# Designing a minibinder against ribonuclease VapC

The binder covers a mostly helical face of ribonuclease VapC from Chloroflexota, where nonpolar side chains lie among polar and charged ones, bordered by loops and short strands. The 92-residue minibinder meets this surface chiefly with its second and third helices. All structures and binding effects described here come from computation, not from laboratory measurement.

Target sequence: MTIVVDSNLVVALALPLPYDALAVQAFSLWSRQGEWLIAPLLFEYELTSLVRKGVALRQLREERALPVLHQLQQSGVETIAPTPELHRLALRLAERVGQSKAYDAQYLALASRENAPFWTADRRLARAAQSAGLAWVHWIGELTTDHYPL

Starting binder: PSFRHEPFYAGLSPELQRKFEPAYVAAERRYEPIAAKFGAVHAAALDEAESEEERRRAREKHEARLEMARNREADKVDRLVEREQRRLARER

This is the structural model for those sequences.
Amino acid sequence: MTIVVDSNLVVALALPLPYDALAVQAFSLWSRQGEWLIAPLLFEYELTSLVRKGVALRQLREERALPVLHQLQQSGVETIAPTPELHRLALRLAERVGQSKAYDAQYLALASRENAPFWTADRRLARAAQSAGLAWVHWIGELTTDHYPL
Amino acid sequence: PSFRHEPFYAGLSPELQRKFEPAYVAAERRYEPIAAKFGAVHAAALDEAESEEERRRAREKHEARLEMARNREADKVDRLVEREQRRLARER
């Protein structure tokens, strides 16, 4: 099966973040289940920015930034190039969820097209998407052993 | 352990195992240098850790990253096997 993941979940495998234990648990579970991890191409640019933010917040030493970024880029998330149809779907989903920008909606569009769940560290996004009827969007805090057995 | 100890591979017919064994060996060889590079990044993280809790968390993250990378390399071959399984099913 396929799962769409956001960049904040992946960067938690290298930076100290409040949800990093949940991210570890999720990725280990999905690996053992043989899940396909995908994200929009935007993900790669977001990884660079999140690593840079980690350096700026002193969560990561500057000399480690490039090796860590390279490692995260090889972590097993496949990026998917945009298409005109994905852009159109992203605009519709941004409107439906009430987002003024379409960056998060690129993830929603990919997940919708692939008929896949989208897992995110962004609770506000997940709640907004769920309230708009997108029940396949999950906040990482929803992960439990009973819900997603190993 | 090799990808050939994974449940997916173990469940294949002997014919499919023999057919795809070279592809799994190639996948293991692609994974080895990735794992080595991840090990170097992990060693740096351990050197920077200031507590046992930080070292434990670093080990957990390292293991998760290795599992993800390993899964990706194995899945490239598993998808080829699944395509062949569908082809054989259509021929019957």

Every mutation is in the binder, and each trial is built on and compared with the running best, initially the starting design.

## Contacts around the target's Leu13

Trial 1 combines p.Glu48Met and p.Met68Gly, and predicted binding is far weaker. Binder Glu48 forms salt bridges with target Arg61 and Arg64, while binder Met68 rests against target Leu13, Phe27 and Ser75. The variant has no reliable pose. Losing the charge pairing, the nonpolar packing or both could be responsible.

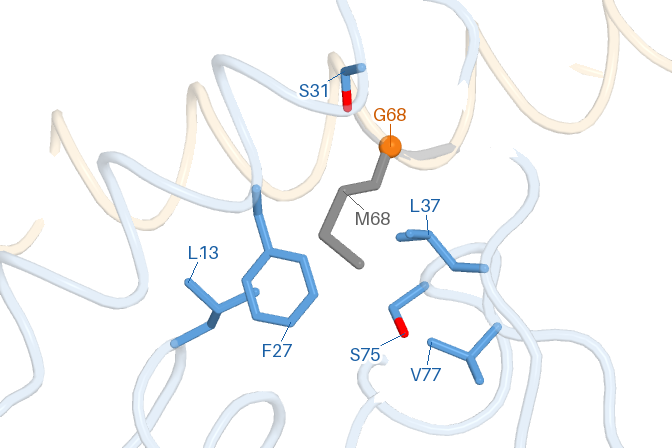
The p.Met68Gly mutation, laid onto the earlier pose near target Leu13, Phe27 and Ser75, with the old side chain gray, the new residue orange and target residues blue. These views use one predicted model apiece and draw its polar contacts as dashes; the description keeps to bonds found in a majority of the models.

Trial 2, p.Arg65Glu with p.Glu67Asp, is predicted to impair binding severely. Binder Arg65 lies against target Leu13 and Gln71, hydrogen bonding to the former's backbone and to the latter, and binder Glu67 touches target Ser31. Again, no dependable pose emerges. A carboxylate may be poorly accommodated beside target Leu13, though the shortening at position 67 could also contribute.

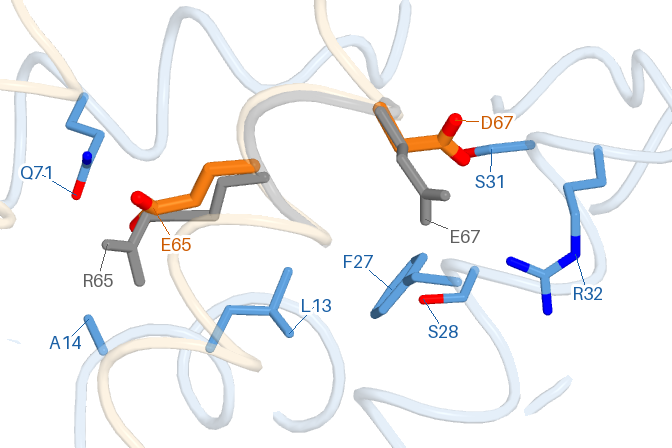
Mutations p.Arg65Glu and p.Glu67Asp, laid onto the earlier pose near target Leu13, Ser31 and Gln71.

Trial 3 introduces p.Glu63Arg and p.Arg65Leu, and predicted affinity rises. Binder Leu65 gives up arginine's hydrogen bonds but still packs against target Leu13 and Gln71, and binder Arg72 now reaches target Glu78. Position 63 has no lasting target contact in either form. This suggests that nonpolar packing suits position 65 better than charge, although neither mutation is tested alone. Both are carried forward.

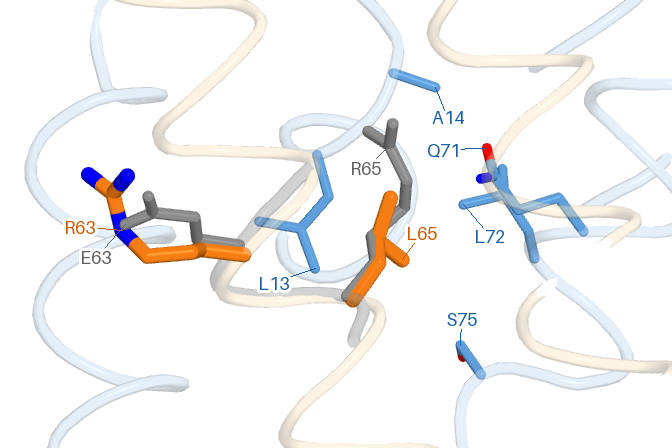
Mutations p.Arg65Leu and p.Glu63Arg, with target Leu13, Gln71 and Leu72.

## The target's Arg64 and Gly34–Trp36 stretch

In trial 4, p.Ala45Gly leaves predicted binding essentially unchanged. Both residues only graze target Arg64, so the methyl group appears dispensable, even though binder Glu48 stops packing on that arginine. Alanine stays.

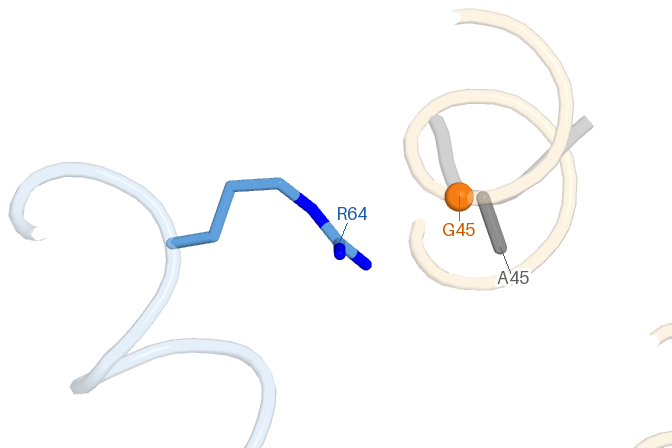
The p.Ala45Gly mutation beside target Arg64.

Trial 5 pairs p.Ala44Gly with p.Asp75Asn and is predicted to improve binding. Binder position 44 loses most of its contact with target Arg64, while position 75 exchanges packing on target Trp36 for a hydrogen bond to the backbone of target Glu35. Unlike aspartate, asparagine can donate such a bond and brings no negative charge toward that glutamate, which may explain the gain.

The changes spread further: binder His5 meets target Gly34, binder Glu67 meets target Ser28, and binder Glu48 bonds to the backbone of target Arg61, while binder Arg72 leaves target Glu78. The pair shares the credit and joins the running best.

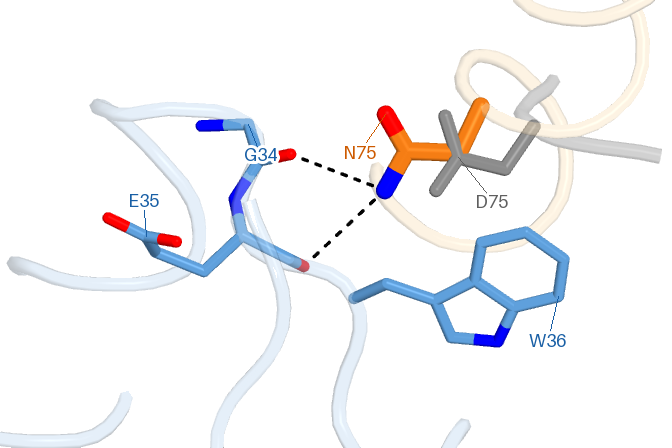
The p.Asp75Asn mutation beside target Gly34, Glu35 and Trp36.

## Around the target's Asp20 and Gln71–Gly76

Trial 6, p.Arg57His with p.Arg72Gln, gives about the same predicted affinity. Binder His57 loses arginine's salt bridge to target Asp20, and binder Gln72 preserves the packing on target Gly76. Neither positive charge seems essential, but the pair is not adopted.

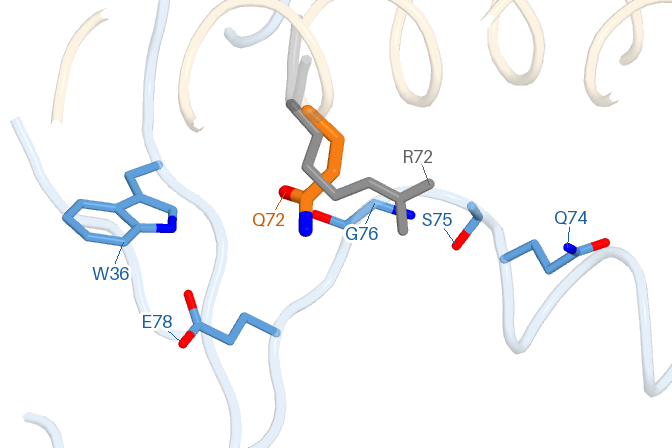
The p.Arg72Gln mutation near target Trp36, Gly76 and Glu78.

Trial 7 tests p.Phe38Leu with p.Arg72Gln and is expected neither to help nor to hurt. Binder Leu38 retains phenylalanine's contact with target Gln71 but not Gln74. Binder Gln72 adds packing on target Trp36 and a hydrogen bond to the backbone of target Gly76, while binder Glu48 and Arg57 each loosen their contacts. Gains and losses may cancel, and the running best stands.

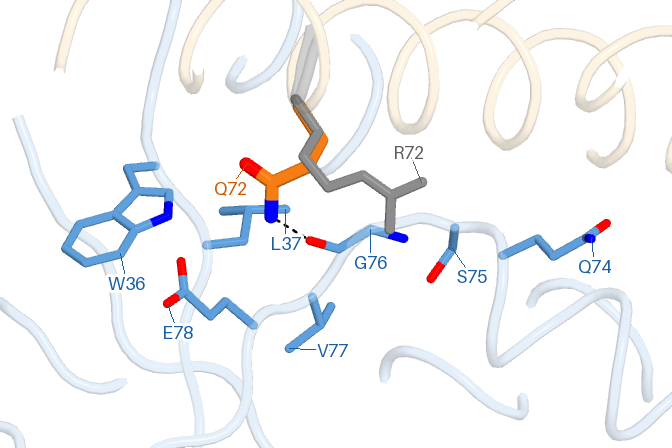
The p.Arg72Gln mutation among target Trp36, Ser75, Gly76 and Val77.

With p.Lys37Phe in trial 8, predicted affinity holds level. The binder's lysine only brushes target Gln74, whereas the aromatic ring lies against target Pro67, His70 and Gln71. That added surface brings no evident benefit, perhaps because binder Glu48 loses its packing on target Arg64. Lysine is retained.

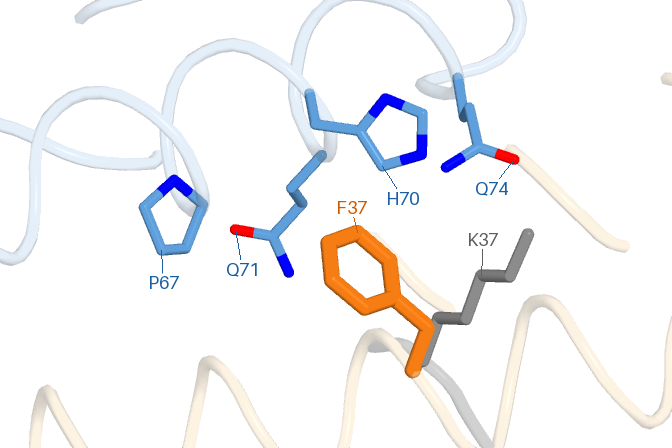
The p.Lys37Phe mutation beside target Pro67, His70, Gln71 and Gln74.

## The interface rim

Trial 9 combines p.Glu50Asp and p.Glu67Trp, with no appreciable change in predicted binding. Binder position 50 sits in a loop and makes no steady target contact either way. Binder Trp67 packs on target Arg32 in place of glutamate's hydrogen bond and packing with target Ser28, apparently an even exchange. Neither mutation is kept.

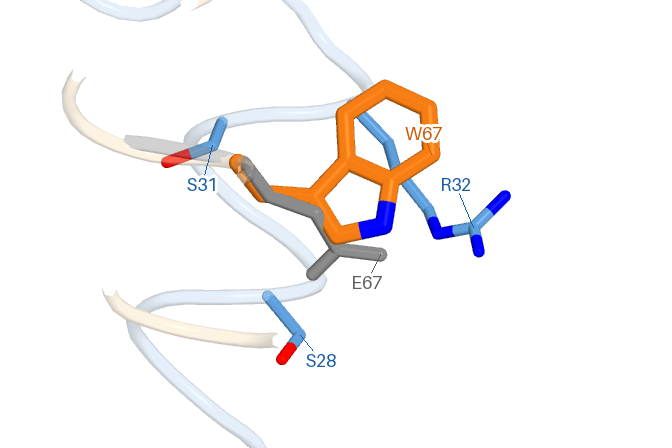
The p.Glu67Trp mutation near target Ser28, Ser31 and Arg32.

Trial 10 brings in p.Gly44Asp and p.Ala45Tyr, and predicted affinity is much as before. Both larger side chains pack on target Arg64, which their predecessors hardly reach. Binder Tyr45 also touches target Ala14 and hydrogen bonds to its backbone. However, the backbone of binder Val41 loses its hydrogen bond to target Arg64, and binder Glu48 loses its bond to the backbone of target Arg61. These losses may offset the gains, and the pair is set aside.

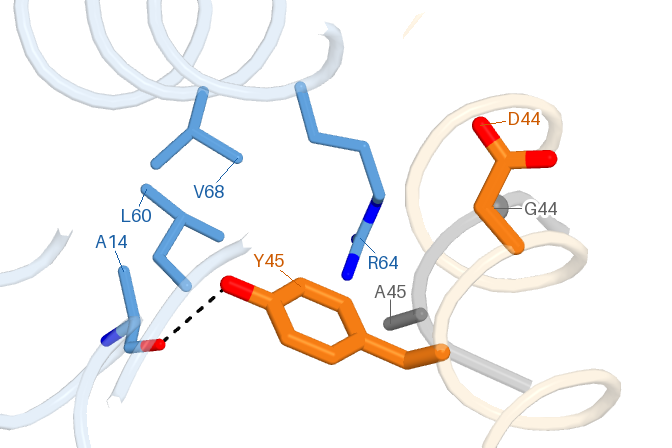
Mutations p.Ala45Tyr and p.Gly44Asp near target Ala14 and Arg64.

In trial 11, p.Glu67Ala is predicted to leave binding about the same. The binder's alanine gives up the interactions with target Ser28 and just skims target Ser31. Glutamate stays, but tolerance of both alanine and tryptophan suggests that position 65 is the likelier cause of the loss in trial 2.

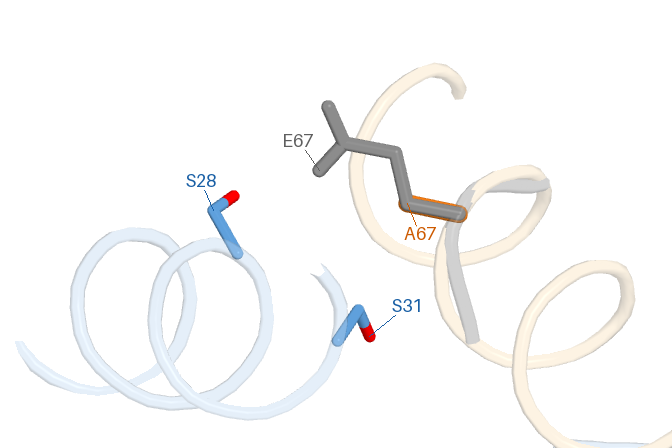
The p.Glu67Ala mutation beside target Ser28 and Ser31.

Trial 12, p.Glu50Lys with p.Arg57Val, has little effect on predicted affinity and is not carried forward. Binder position 50 still lacks steady contact after the charge reversal. Binder Val57 scarcely reaches target Asp20, a further sign that arginine's salt bridge contributes little.

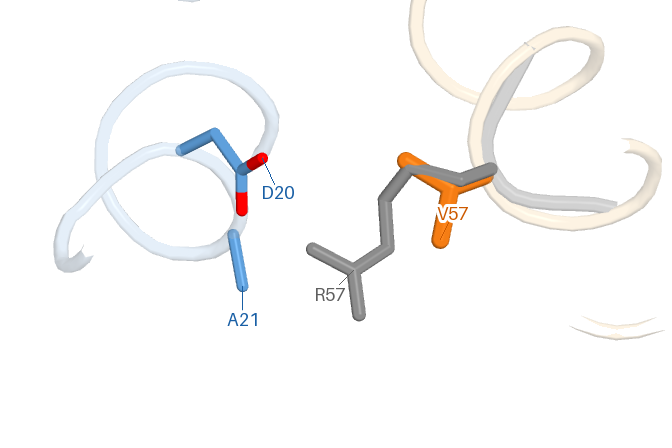
The p.Arg57Val mutation near target Asp20 and Ala21.

Trial 13 makes p.Ala45Leu, and predicted binding is neither stronger nor weaker. The binder's leucine swaps a glancing contact with target Arg64 for one with target Leu60. The hydrogen bonds lost in trial 10 disappear again, and binder Glu48 approaches the like-charged target Glu63. Extra bulk seems to offer nothing here, so alanine remains.

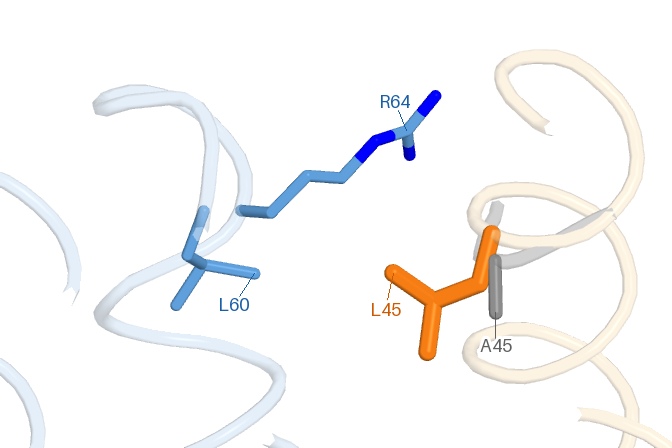
The p.Ala45Leu mutation near target Leu60 and Arg64.

Trial 14, p.Glu6Arg, is predicted to improve binding. This binder loop position goes from no steady contact to a faint touch on target Gly34, too little to explain the result. The effect may be indirect: binder Phe38 gains packing on target Ser75, and binder Ala69 forms a backbone-to-backbone hydrogen bond with that serine. Meanwhile, binder His5 leaves target Gly34 and binder Arg57 stops packing on target Asp20. The mutation enters the running best.

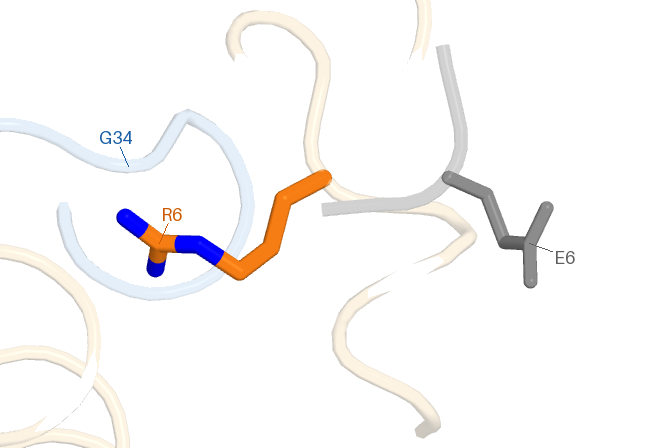
The p.Glu6Arg mutation near target Gly34.

## The target's Ser75 and Ala12–Asp20 stretch

Trial 15 pairs p.Phe38His with p.Arg57Ile, and predicted affinity stays comparable. Binder His38 keeps the contacts with target Gln71 and Gln74 but not Ser75, and binder Ile57 forfeits the salt bridge to target Asp20. Binder Ala69 loses its backbone bond, while binder Leu65 gains packing on target Gln71 and Ser75, possibly compensating. The running best is unchanged.

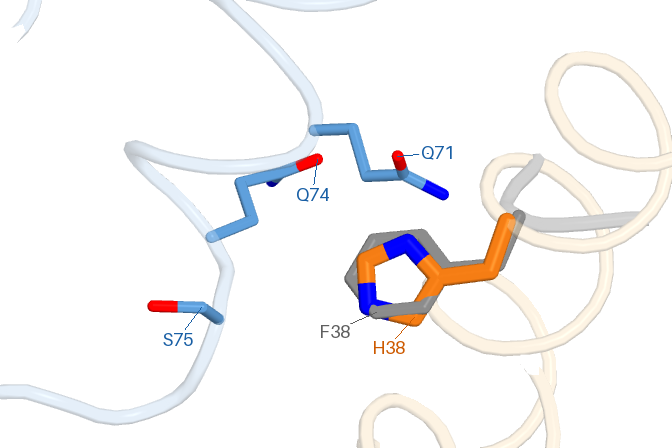
The p.Phe38His mutation beside target Gln71, Gln74 and Ser75.

Trial 16 introduces p.Lys61Leu and p.Arg79Tyr, and predicted affinity falls. Binder Lys61 hydrogen bonds to the backbone of target Ala12 and Leu15, pairs with target Asp20 and packs on target Leu13. Leucine lacks the amino group and keeps only the last of these contacts. Binder Tyr79 loses arginine's packing on target Trp36 and its salt bridge to target Glu78.

The pose shifts, bringing binder Met68 and Asn71 into new contacts around target Ser31 while binder Phe38 leaves target Ser75 and binder Glu67 leaves target Ser28. Either mutation could be responsible, and neither is kept.

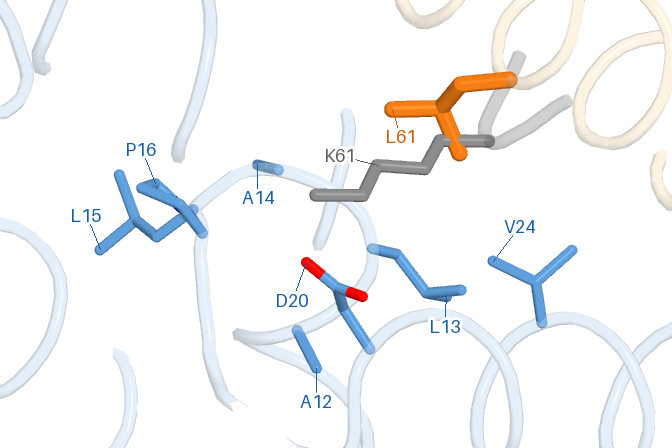
The p.Lys61Leu mutation among target Ala12, Leu13, Leu15 and Asp20.

## The assembled interface

The best design overall comes from trial 14 and carries p.Glu6Arg, p.Ala44Gly, p.Glu63Arg, p.Arg65Leu and p.Asp75Asn. Its interface is modelled with confidence, and its predicted binding is far stronger than that of the starting design.

Final binder: PSFRHRPFYAGLSPELQRKFEPAYVAAERRYEPIAAKFGAVHAGALDEAESEEERRRAREKHRALLEMARNREANKVDRLVEREQRRLARER

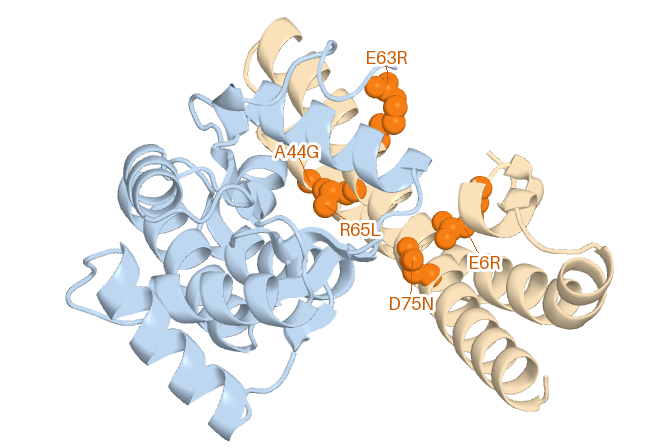
The final complex, with the target pale blue, the binder pale orange and side chains that differ from the start shown as orange spheres.

## What this target wants from a binder

The predictions favor nonpolar side chains around target Leu13 and Phe27, supplied by binder Leu65 and Met68, while binder Phe38 and Val41 cover the helix bearing target Gln71. Around these, they favor complementary polar groups: binder Lys61 at target Asp20 and the nearby backbone, Glu48 at target Arg64, Asn75 at the backbone of target Gly34 and Glu35, and Arg79 at target Trp36 and Glu78. Evidence for most of these comes from contacts and paired mutations, so individual contributions remain uncertain. Binder Arg6 is expected to help on its own, perhaps indirectly.

Binder positions 37, 38, 45, 50, 57, 67 and 72 tolerate substitution, and new contacts there bring no predicted gain. The predictions argue against an acidic residue at binder position 65, against removing the Glu48 charge along with the Met68 side chain, and against replacing both Lys61 and Arg79 with uncharged residues.